The target is a C4-type zinc ribbon domain-containing protein from unclassified Verrucomicrobiota.

Target sequence: MSTIVNDLFALQQILARGDSAPAAKMALIQPLRERVPPAILAHFLRSLACGRRGVSLVRHGVCSECHIRVARATIHSLARPTDLHLCESCGAFLMLAPEEMPEAVPAPTPLAPAGPRRRGRPATLVVA

Starting binder sequence: HRRFSKEEIVERIRRILSRAPSGNPQLYEIGELLIDLIEEADEEEAEENAEYFLDVARELVERFRRRS

The predicted pose of the binder on its target:
């Protein structure tokens, strides 16, 4: 199950093209309508109408839309995306960049026997 | 006693959007999405947020008027 903010980000990308097939657009919109109040979705559309992004990625603790630092408590909440968070400075919905999600890549030491299957890190592939 | 029905909100939005300059497909896509959201909302949510929906439509038109 994708999060609401991930679905909004995907919809933002589709709308930015300006020539999206209606079916692709509806496939994102219909699940969002079931999960999100219409006024929240309209806020997202309002940001796009103003020429801004509706969803902003947070990288290195910074909102990528306005470049202002996001509070540490908010970043922690973004790693557990149970609620929507808005940037206090620009109003975009905040989404933690996927490479910054701790649960996606738990501090992977190769000591876990993830192991019979090599990951293409320069493990001992050349040597074995 | 209701303030607006969903049909009244949608009709008002369509009138607002019809005043926008033609030729920007993003305006029409965003406008149609706004209308779809209202049509799928239940009547209570639509009525509670009617002015907000109308404001979004006005902002869409104002953005493209200023940029033309």
């Amino acid at each position: 199950m994708s999060t609401i903010v991930n679905d909004l980000f995907a919809l933002q990308q589709i709308l930015a093209r300006g020539d999206s097939a209606p079916a692709a657009k509806m496939a994102l919109i219909q699940p969002l309508r079931e999960r999100v109040p219409p006024a929240i979705l309209a806020h997202f559309l309002r940001s796009l109408a103003c020429g801004r992004r509706g969803v902003s990625l947070v990288r290195h603790g910074v909102c990528s839309e306005c470049h202002i630092r996001v509070a540490r408590a908010t970043i922690h909440s973004l790693a557990r995306p149970t609620d929507l968070h808005l940037c206090e400075s620009c109003g975009a919905f905040l989404m933690l960049a996927p490479e910054e999600m701790p649960e996606a890549v738990p501090a992977p030491t190769p000591l876990a026997p993830a192991g019979p299957r090599r990951r293409g890190r320069p493990a001992t592939l050349v040597v074995a | 006693h209701r303030r607006f029905s969903k049909e009244e909100i949608v009709e008002r939005i369509r009138r607002i959007l019809s005043r926008a300059p033609s030729g920007n497909p993003q305006l029409y896509e965003i406008g149609e999405l706004l209308i779809d959201l209202i049509e799928e909302a239940d009547e209570e949510e639509a009525e509670e947020n009617a002015e907000y929906f109308l404001d979004v439509a006005r902002e869409l038109v104002e953005r493209f008027r200023r940029r033309s």

All structures and outcomes here are computational predictions, with nothing measured experimentally.

The first mutant changes binder leucine 33 to methionine, leucine 37 to phenylalanine and glutamate 45 to lysine. It ranks worse than the parent, the starting design, and yields no reliable complex. In the parent, Leu33 rests against target Leu15, Ile29 and Leu45, Leu37 against target Arg33, Leu41 and Ala42, and Glu45 against target Pro38. Reshaping both leucines may spoil a close hydrophobic fit, though no change is tested alone.

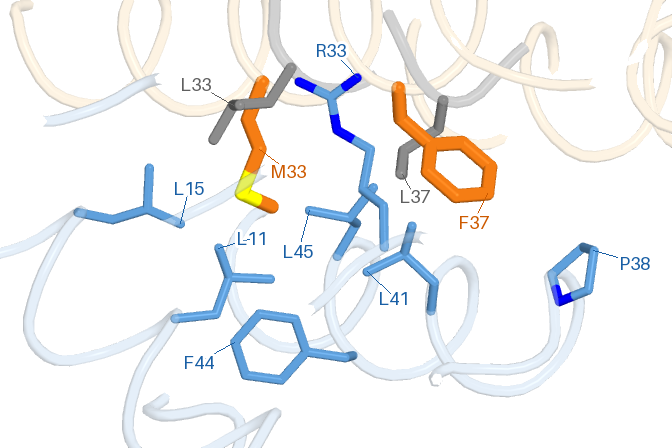
Leucine 33 to methionine and leucine 37 to phenylalanine near target Leu15, Leu41 and Leu45, with old side chains gray, new ones orange and target residues blue. Throughout, dashed lines are the polar contacts of just the one model drawn; the text counts only contacts that most of the models share.

Changing glutamate 29 to proline, leucine 37 to arginine and leucine 60 to phenylalanine also ranks worse, with no dependable pose. Parent Glu29 touches target Leu15 and Gly18, and Leu60 touches target Ala49. Proline could distort the binder's second helix, arginine could be repelled by target Arg33, and phenylalanine could crowd Ala49.

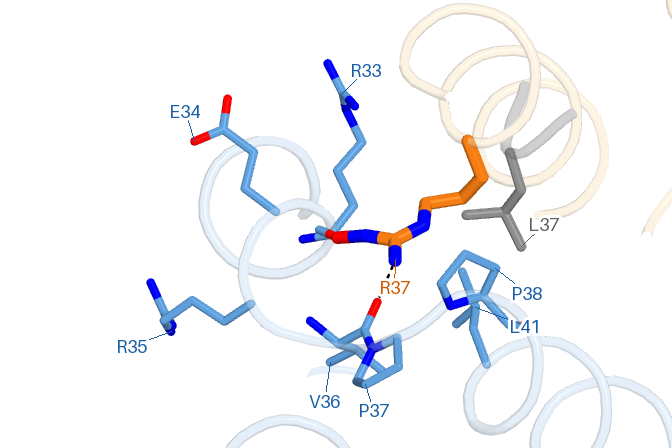
Leucine 37 to arginine, with target Arg33, Pro38 and Leu41.

A mutant combining glutamate 40 to leucine, asparagine 49 to glutamine and phenylalanine 53 to leucine ranks about level with the parent. Binder position 40 moves from target Arg33 to Ile29 and Gln30, Gln49 reaches target Pro38, and position 53 loses target Ala42. Binder Glu45 gains a salt bridge to Arg33, while contacts with target Leu15 and Gly18 are lost. Gains and losses may cancel, and the parent is kept.

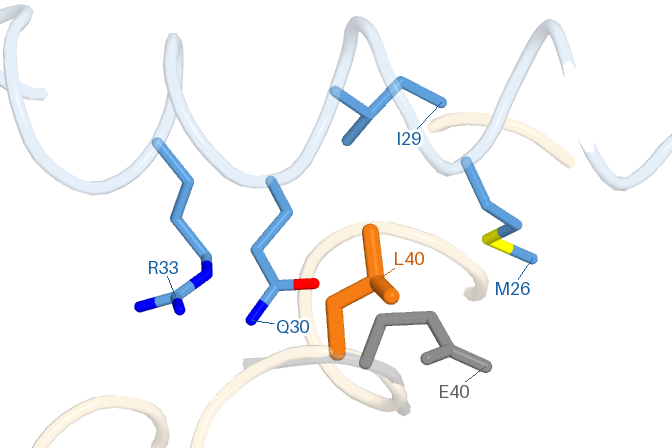
Glutamate 40 to leucine near target Ile29, Gln30 and Arg33, with the old binder laid onto the new pose.

Proline 25 to aspartate ranks worse, and the binder cannot be placed with confidence. Pro25 only grazes target Gly18, so contacts do little to explain this. Its rigid ring may help shape the beginning of the second helix.

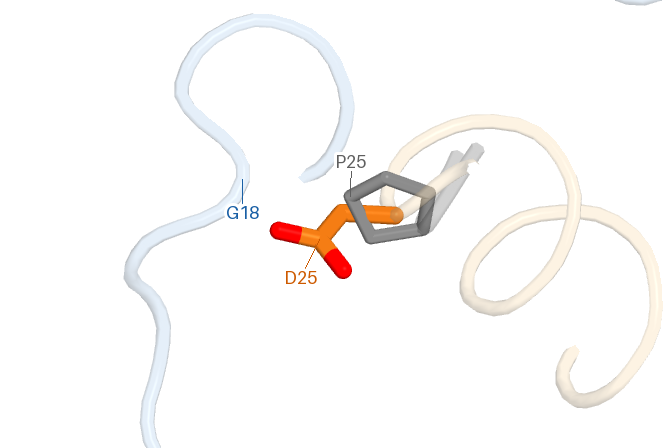
Proline 25 to aspartate, with target Gly18.

Together, isoleucine 30 to glutamate, leucine 34 to isoleucine and glutamate 59 to alanine rank worse and leave the pose uncertain. Parent Ile30 lies against target Leu45, Leu34 brushes target Ala42 and Leu45, and Glu59 forms a salt bridge with target Arg46. Placing a charge against a leucine and removing an ion pair are both plausible costs.

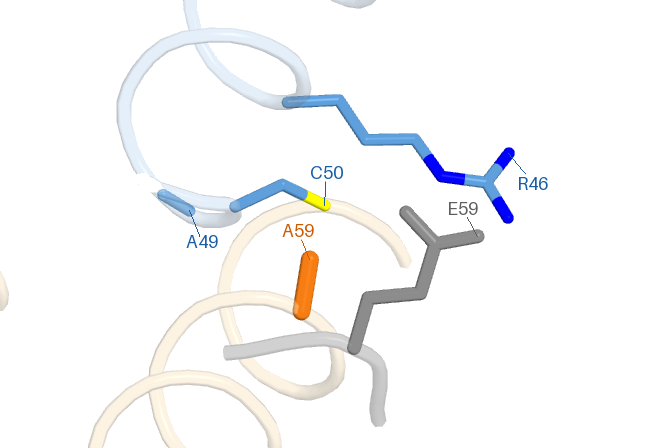
Glutamate 59 to alanine, with target Arg46, Ala49 and Cys50.

Aspartate 36 to tyrosine leaves the ranking essentially unchanged. Where the aspartate only skims target Arg33, the tyrosine lies across target Met26 and Ile29 and hydrogen-bonds to Gln30. Other contacts form nearby, but binder Gln26 loses its hydrogen bond to the backbone of target Leu15. The site evidently has room for a large side chain, though the change is not retained.

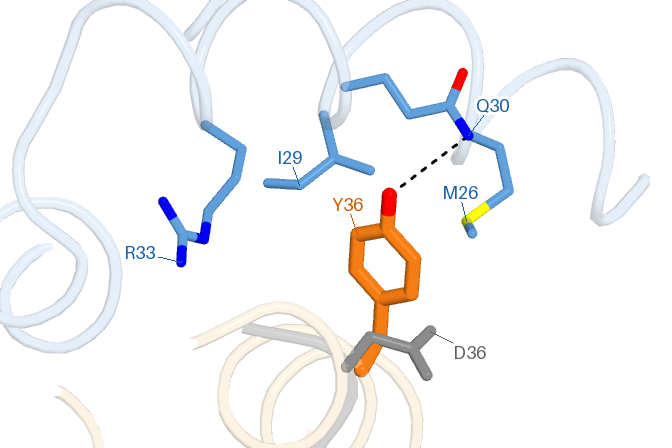
Aspartate 36 to tyrosine, with target Met26, Ile29, Gln30 and Arg33.

With leucine 60 changed to tyrosine, the design ranks worse and has no trustworthy pose. Leu60, in the binder's third helix, sits against target Ala49, where a bulky ring with a polar tip may fit poorly.

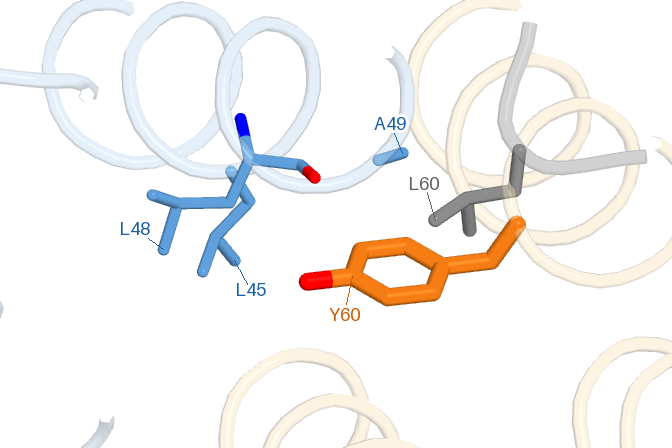
Leucine 60 to tyrosine, with target Leu45, Leu48 and Ala49.

Arginine 63 to histidine ranks worse, again without a credible complex. Arg63 hydrogen-bonds to the backbone of target Leu48 and lies along Ala49, Cys50 and Gly51, at the end of a target helix. A rigid imidazole may be unable to offer a hydrogen bond at a suitable angle.

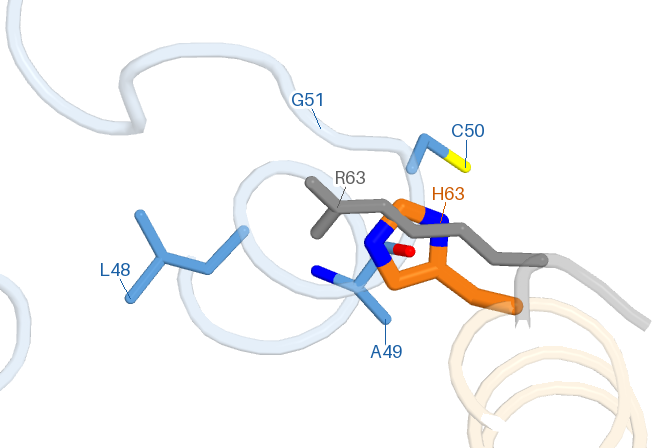
Arginine 63 to histidine, with target Leu48, Ala49, Cys50 and Gly51.

The glutamate 45 to glycine mutant ranks worse, and its placement is unreliable. Glycine removes the side chain that meets target Pro38. It also favors helices poorly, so the cost may lie in the binder's third helix itself.

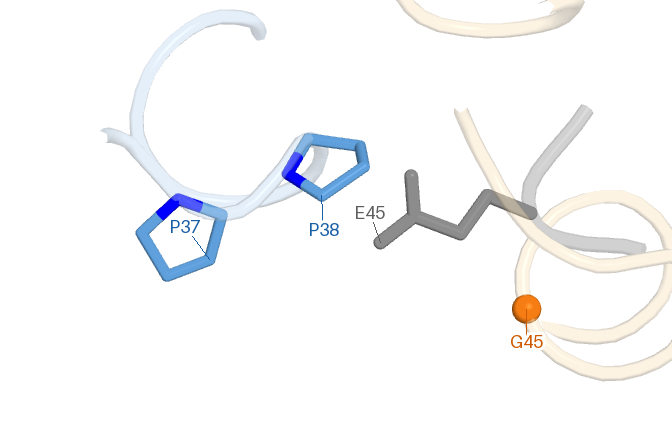
Glutamate 45 to glycine, with target Pro37 and Pro38.

Changing leucine 60 to asparagine ranks worse and gives no convincing pose. A small polar amide is a poor partner for the methyl group of target Ala49. Taken with the aromatic mutants, this suggests that the position needs a medium-sized aliphatic residue.

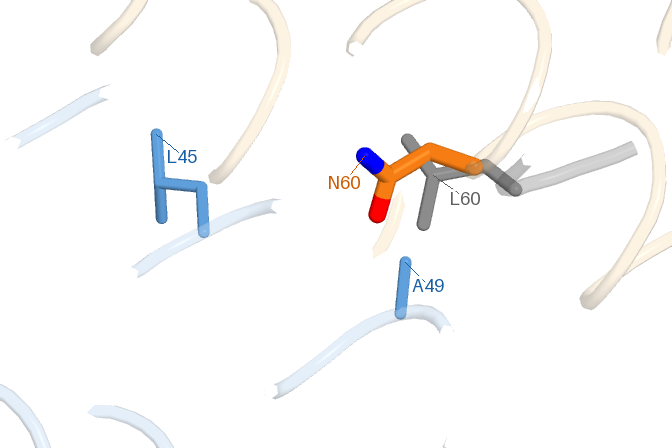
Leucine 60 to asparagine, with target Leu45 and Ala49.

The combination of glutamate 29 to asparagine, tyrosine 52 to histidine and valine 56 to glutamate ranks worse, with the complex poorly defined. Parent Tyr52 covers target Ala42, His43 and Arg46, Val56 also leans on Arg46, and Glu29 meets target Leu15 and Gly18. Reduced nonpolar surface may outweigh any attraction between the new glutamate and Arg46, but the effects cannot be separated.

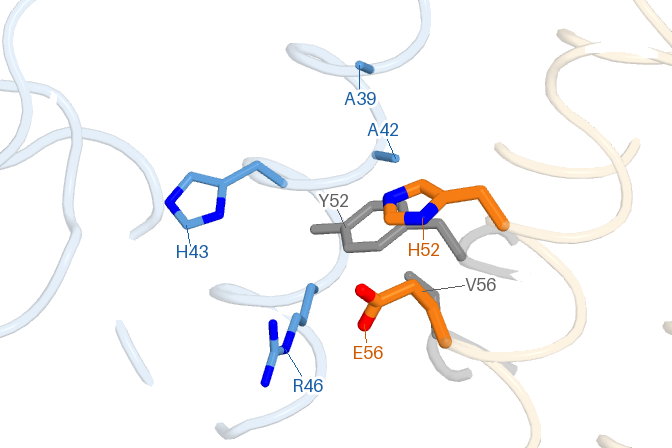
Tyrosine 52 to histidine and valine 56 to glutamate, with target Ala42, His43 and Arg46.

Glutamate 40 to asparagine ranks much like the parent and is set aside. The shorter side chain largely withdraws from target Arg33, which binder Asp36 now contacts, and small gains and losses occur elsewhere. As with the earlier leucine, position 40 appears tolerant.

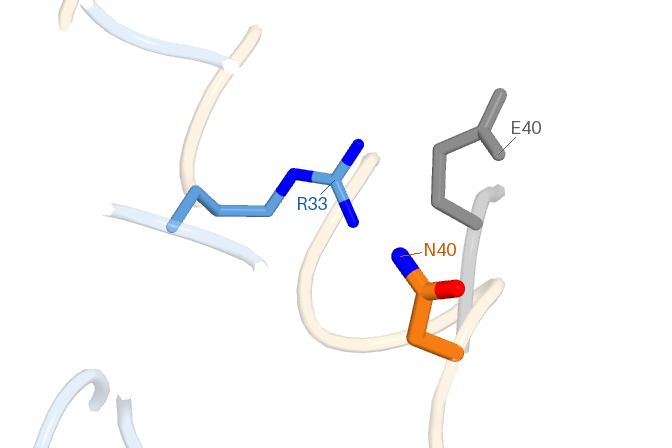
Glutamate 40 to asparagine, with target Arg33.

Changing glutamine 26 to glutamate, aspartate 36 to methionine and arginine 63 to asparagine gives a mutant that ranks better and becomes the parent. Binder position 26 loses its hydrogen bond to target Leu15, while Met36 settles against target Met26 and Arg33. Asn63 hydrogen-bonds to the target backbone at Ala49 instead of Leu48, and still touches Ala49 and Cys50. Binder Ile30 gains target Leu48, and binder Ala41 and Glu45 leave target Pro38. The added nonpolar contact and the relocated hydrogen bond may both help, but no single change can be credited.

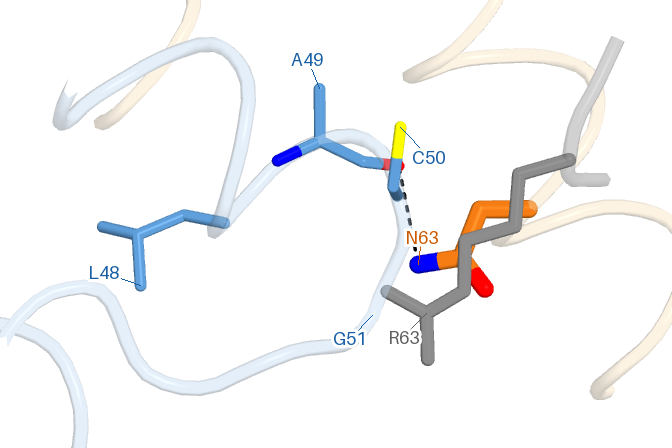
Arginine 63 to asparagine, with target Leu48, Ala49, Cys50 and Gly51.

Against this new parent, isoleucine 30 to threonine ranks far worse. Ile30 presses on target Leu48, whereas threonine only just reaches target Leu15 and Leu45. A smaller, hydroxyl-bearing side chain probably leaves this leucine-rich patch underfilled.

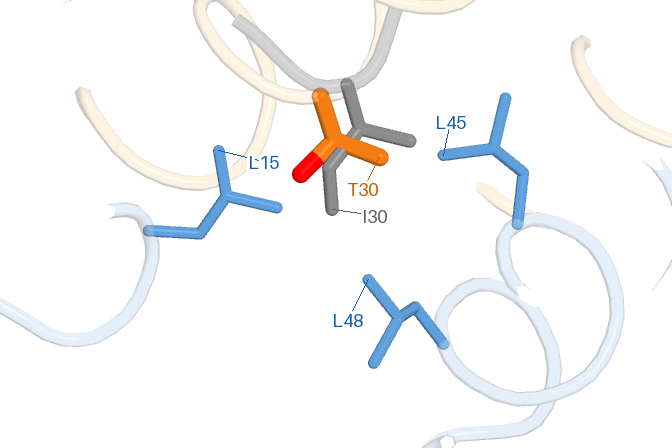
Isoleucine 30 to threonine, with target Leu15, Leu45 and Leu48.

Glutamate 29 to leucine ranks far better and is carried forward. In the current parent, Glu29 forms a salt bridge with target Lys25. Leucine instead nestles among target Leu15, Pro22, Lys25, Met26 and Ile29, while binder Tyr28 gains target Pro22 and Met36 gains target Gln30. Filling this largely hydrophobic hollow appears to be worth much more than the ion pair.

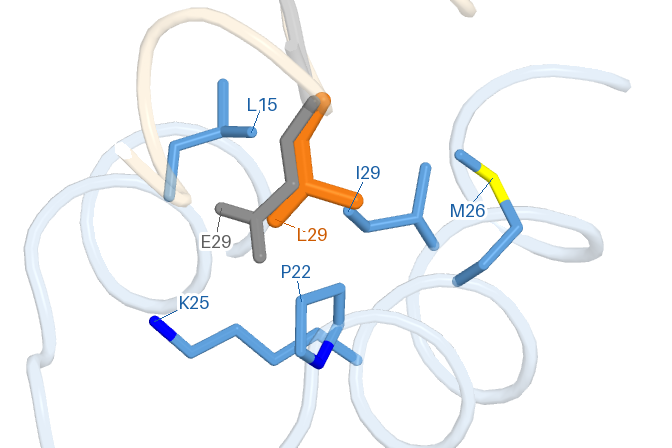
Glutamate 29 to leucine, with target Leu15, Pro22, Lys25, Met26 and Ile29.

Serine 22 to proline, tyrosine 28 to methionine and valine 56 to isoleucine together rank on a par with the Leu29 parent, which is kept. Binder position 22, in a loop, makes no consistent target contact in either form. Met28 and Ile56 preserve the contacts with target Pro22 and Arg46, respectively. Binder Leu29 loses target Ile29, and Tyr52 loses a hydrogen bond to the backbone of target Ala42, without evident cost.

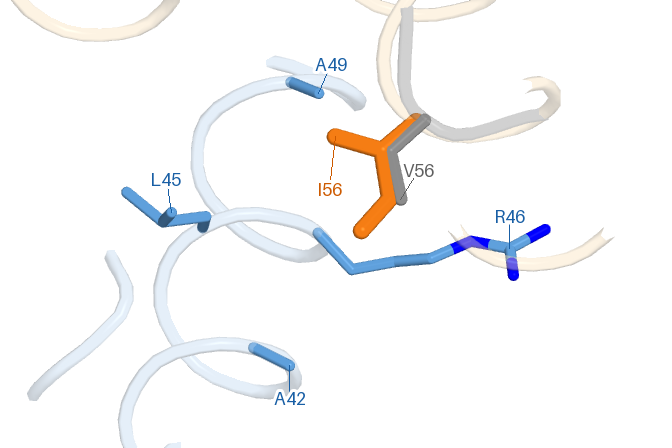
Valine 56 to isoleucine, with target Ala42, Leu45, Arg46 and Ala49.

Glutamate 59 to aspartate makes no appreciable difference to the ranking and is not adopted. The shorter acid keeps the salt bridge to target Arg46 and the contact with Cys50, and also touches Ala49. Either length of carboxylate seems to serve.

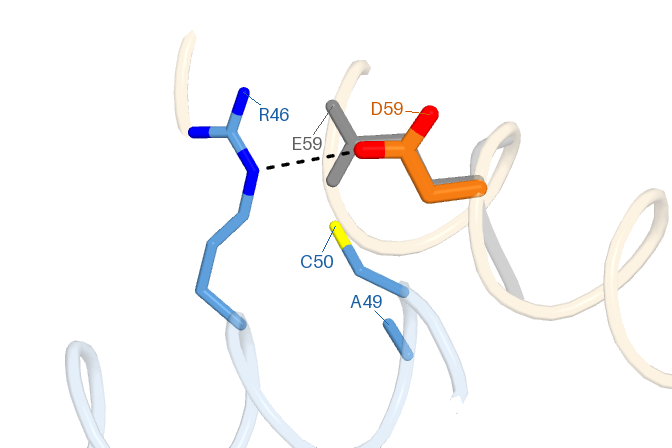
Glutamate 59 to aspartate, with target Arg46, Ala49 and Cys50.

On its own, tyrosine 28 to methionine ranks about the same, and tyrosine stays. Here the methionine does not maintain the ring's contact with target Pro22, which suggests that this contact contributes little.

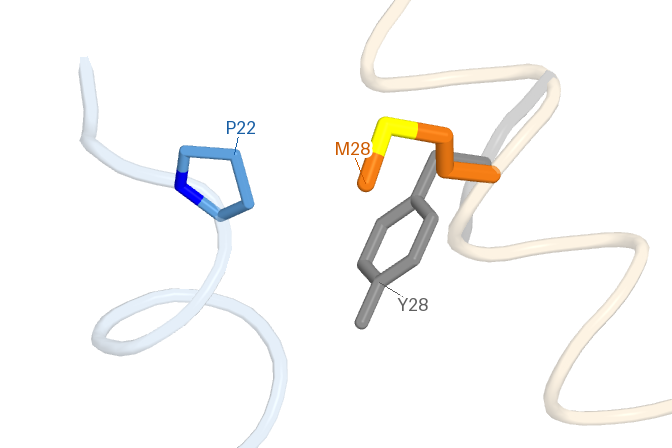
Tyrosine 28 to methionine, with target Pro22.

A mutant carrying glutamate 26 to lysine, glutamate 32 to aspartate and leucine 37 to glutamate ranks far worse. Binder position 26 remains marginal to the interface, and Asp32 pulls back from target Met26. Glu37 forms a salt bridge with target Arg33 and keeps Leu41, but lacks the leucine's contacts with Pro38 and Ala42. Binder Tyr28, Ile30 and Leu33 also lose contacts, including that of Ile30 with target Leu48. A charge at the nonpolar site around position 37 is a likely cause, although it is not tested alone.

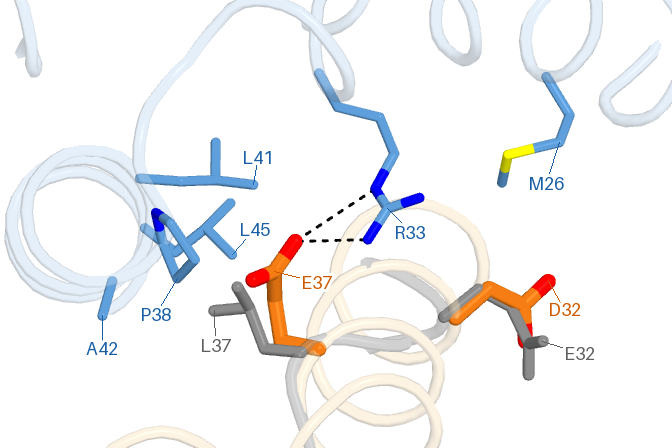
Leucine 37 to glutamate and glutamate 32 to aspartate, with target Met26, Arg33, Pro38, Leu41 and Ala42.

The best design overall carries glutamine 26 to glutamate, glutamate 29 to leucine, aspartate 36 to methionine and arginine 63 to asparagine. It ranks far better than the start, and its interface is predicted with confidence.

Final binder sequence: HRRFSKEEIVERIRRILSRAPSGNPELYLIGELLIMLIEEADEEEAEENAEYFLDVARELVENFRRRS

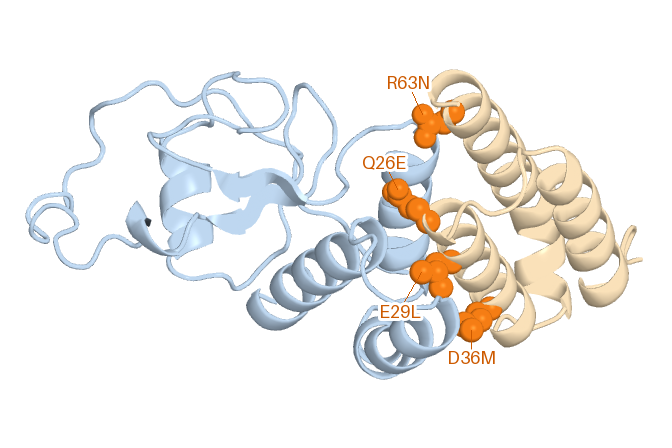
The whole final complex, with the target pale blue, the binder pale orange and side chains that differ from the start as orange spheres.

For this target, the predictions favor a hydrophobic stripe along the binder's second helix. The clearest evidence is for leucine at 29, among target Leu15, Pro22, Met26 and Ile29, and isoleucine at 30, against target Leu15 and Leu48. Leu33, Met36 and Leu37 extend the stripe across target Met26, Leu41, Ala42 and Leu45, though these residues are gained or lost only in combined mutants. On the third helix, the favored design places Tyr52, a small branched residue at 56 and an acid at 59 around target Arg46, with leucine at 60 on target Ala49 and asparagine at 63 hydrogen-bonding to its backbone. Binder positions 22, 28 and 40 tolerate the changes tried.

The predictions disfavor polar or charged residues at binder positions 29, 30 and 37, even where a salt bridge is available. They also disfavor aromatic or polar residues at 60, histidine at 63, glycine at 45 and aspartate in place of Pro25.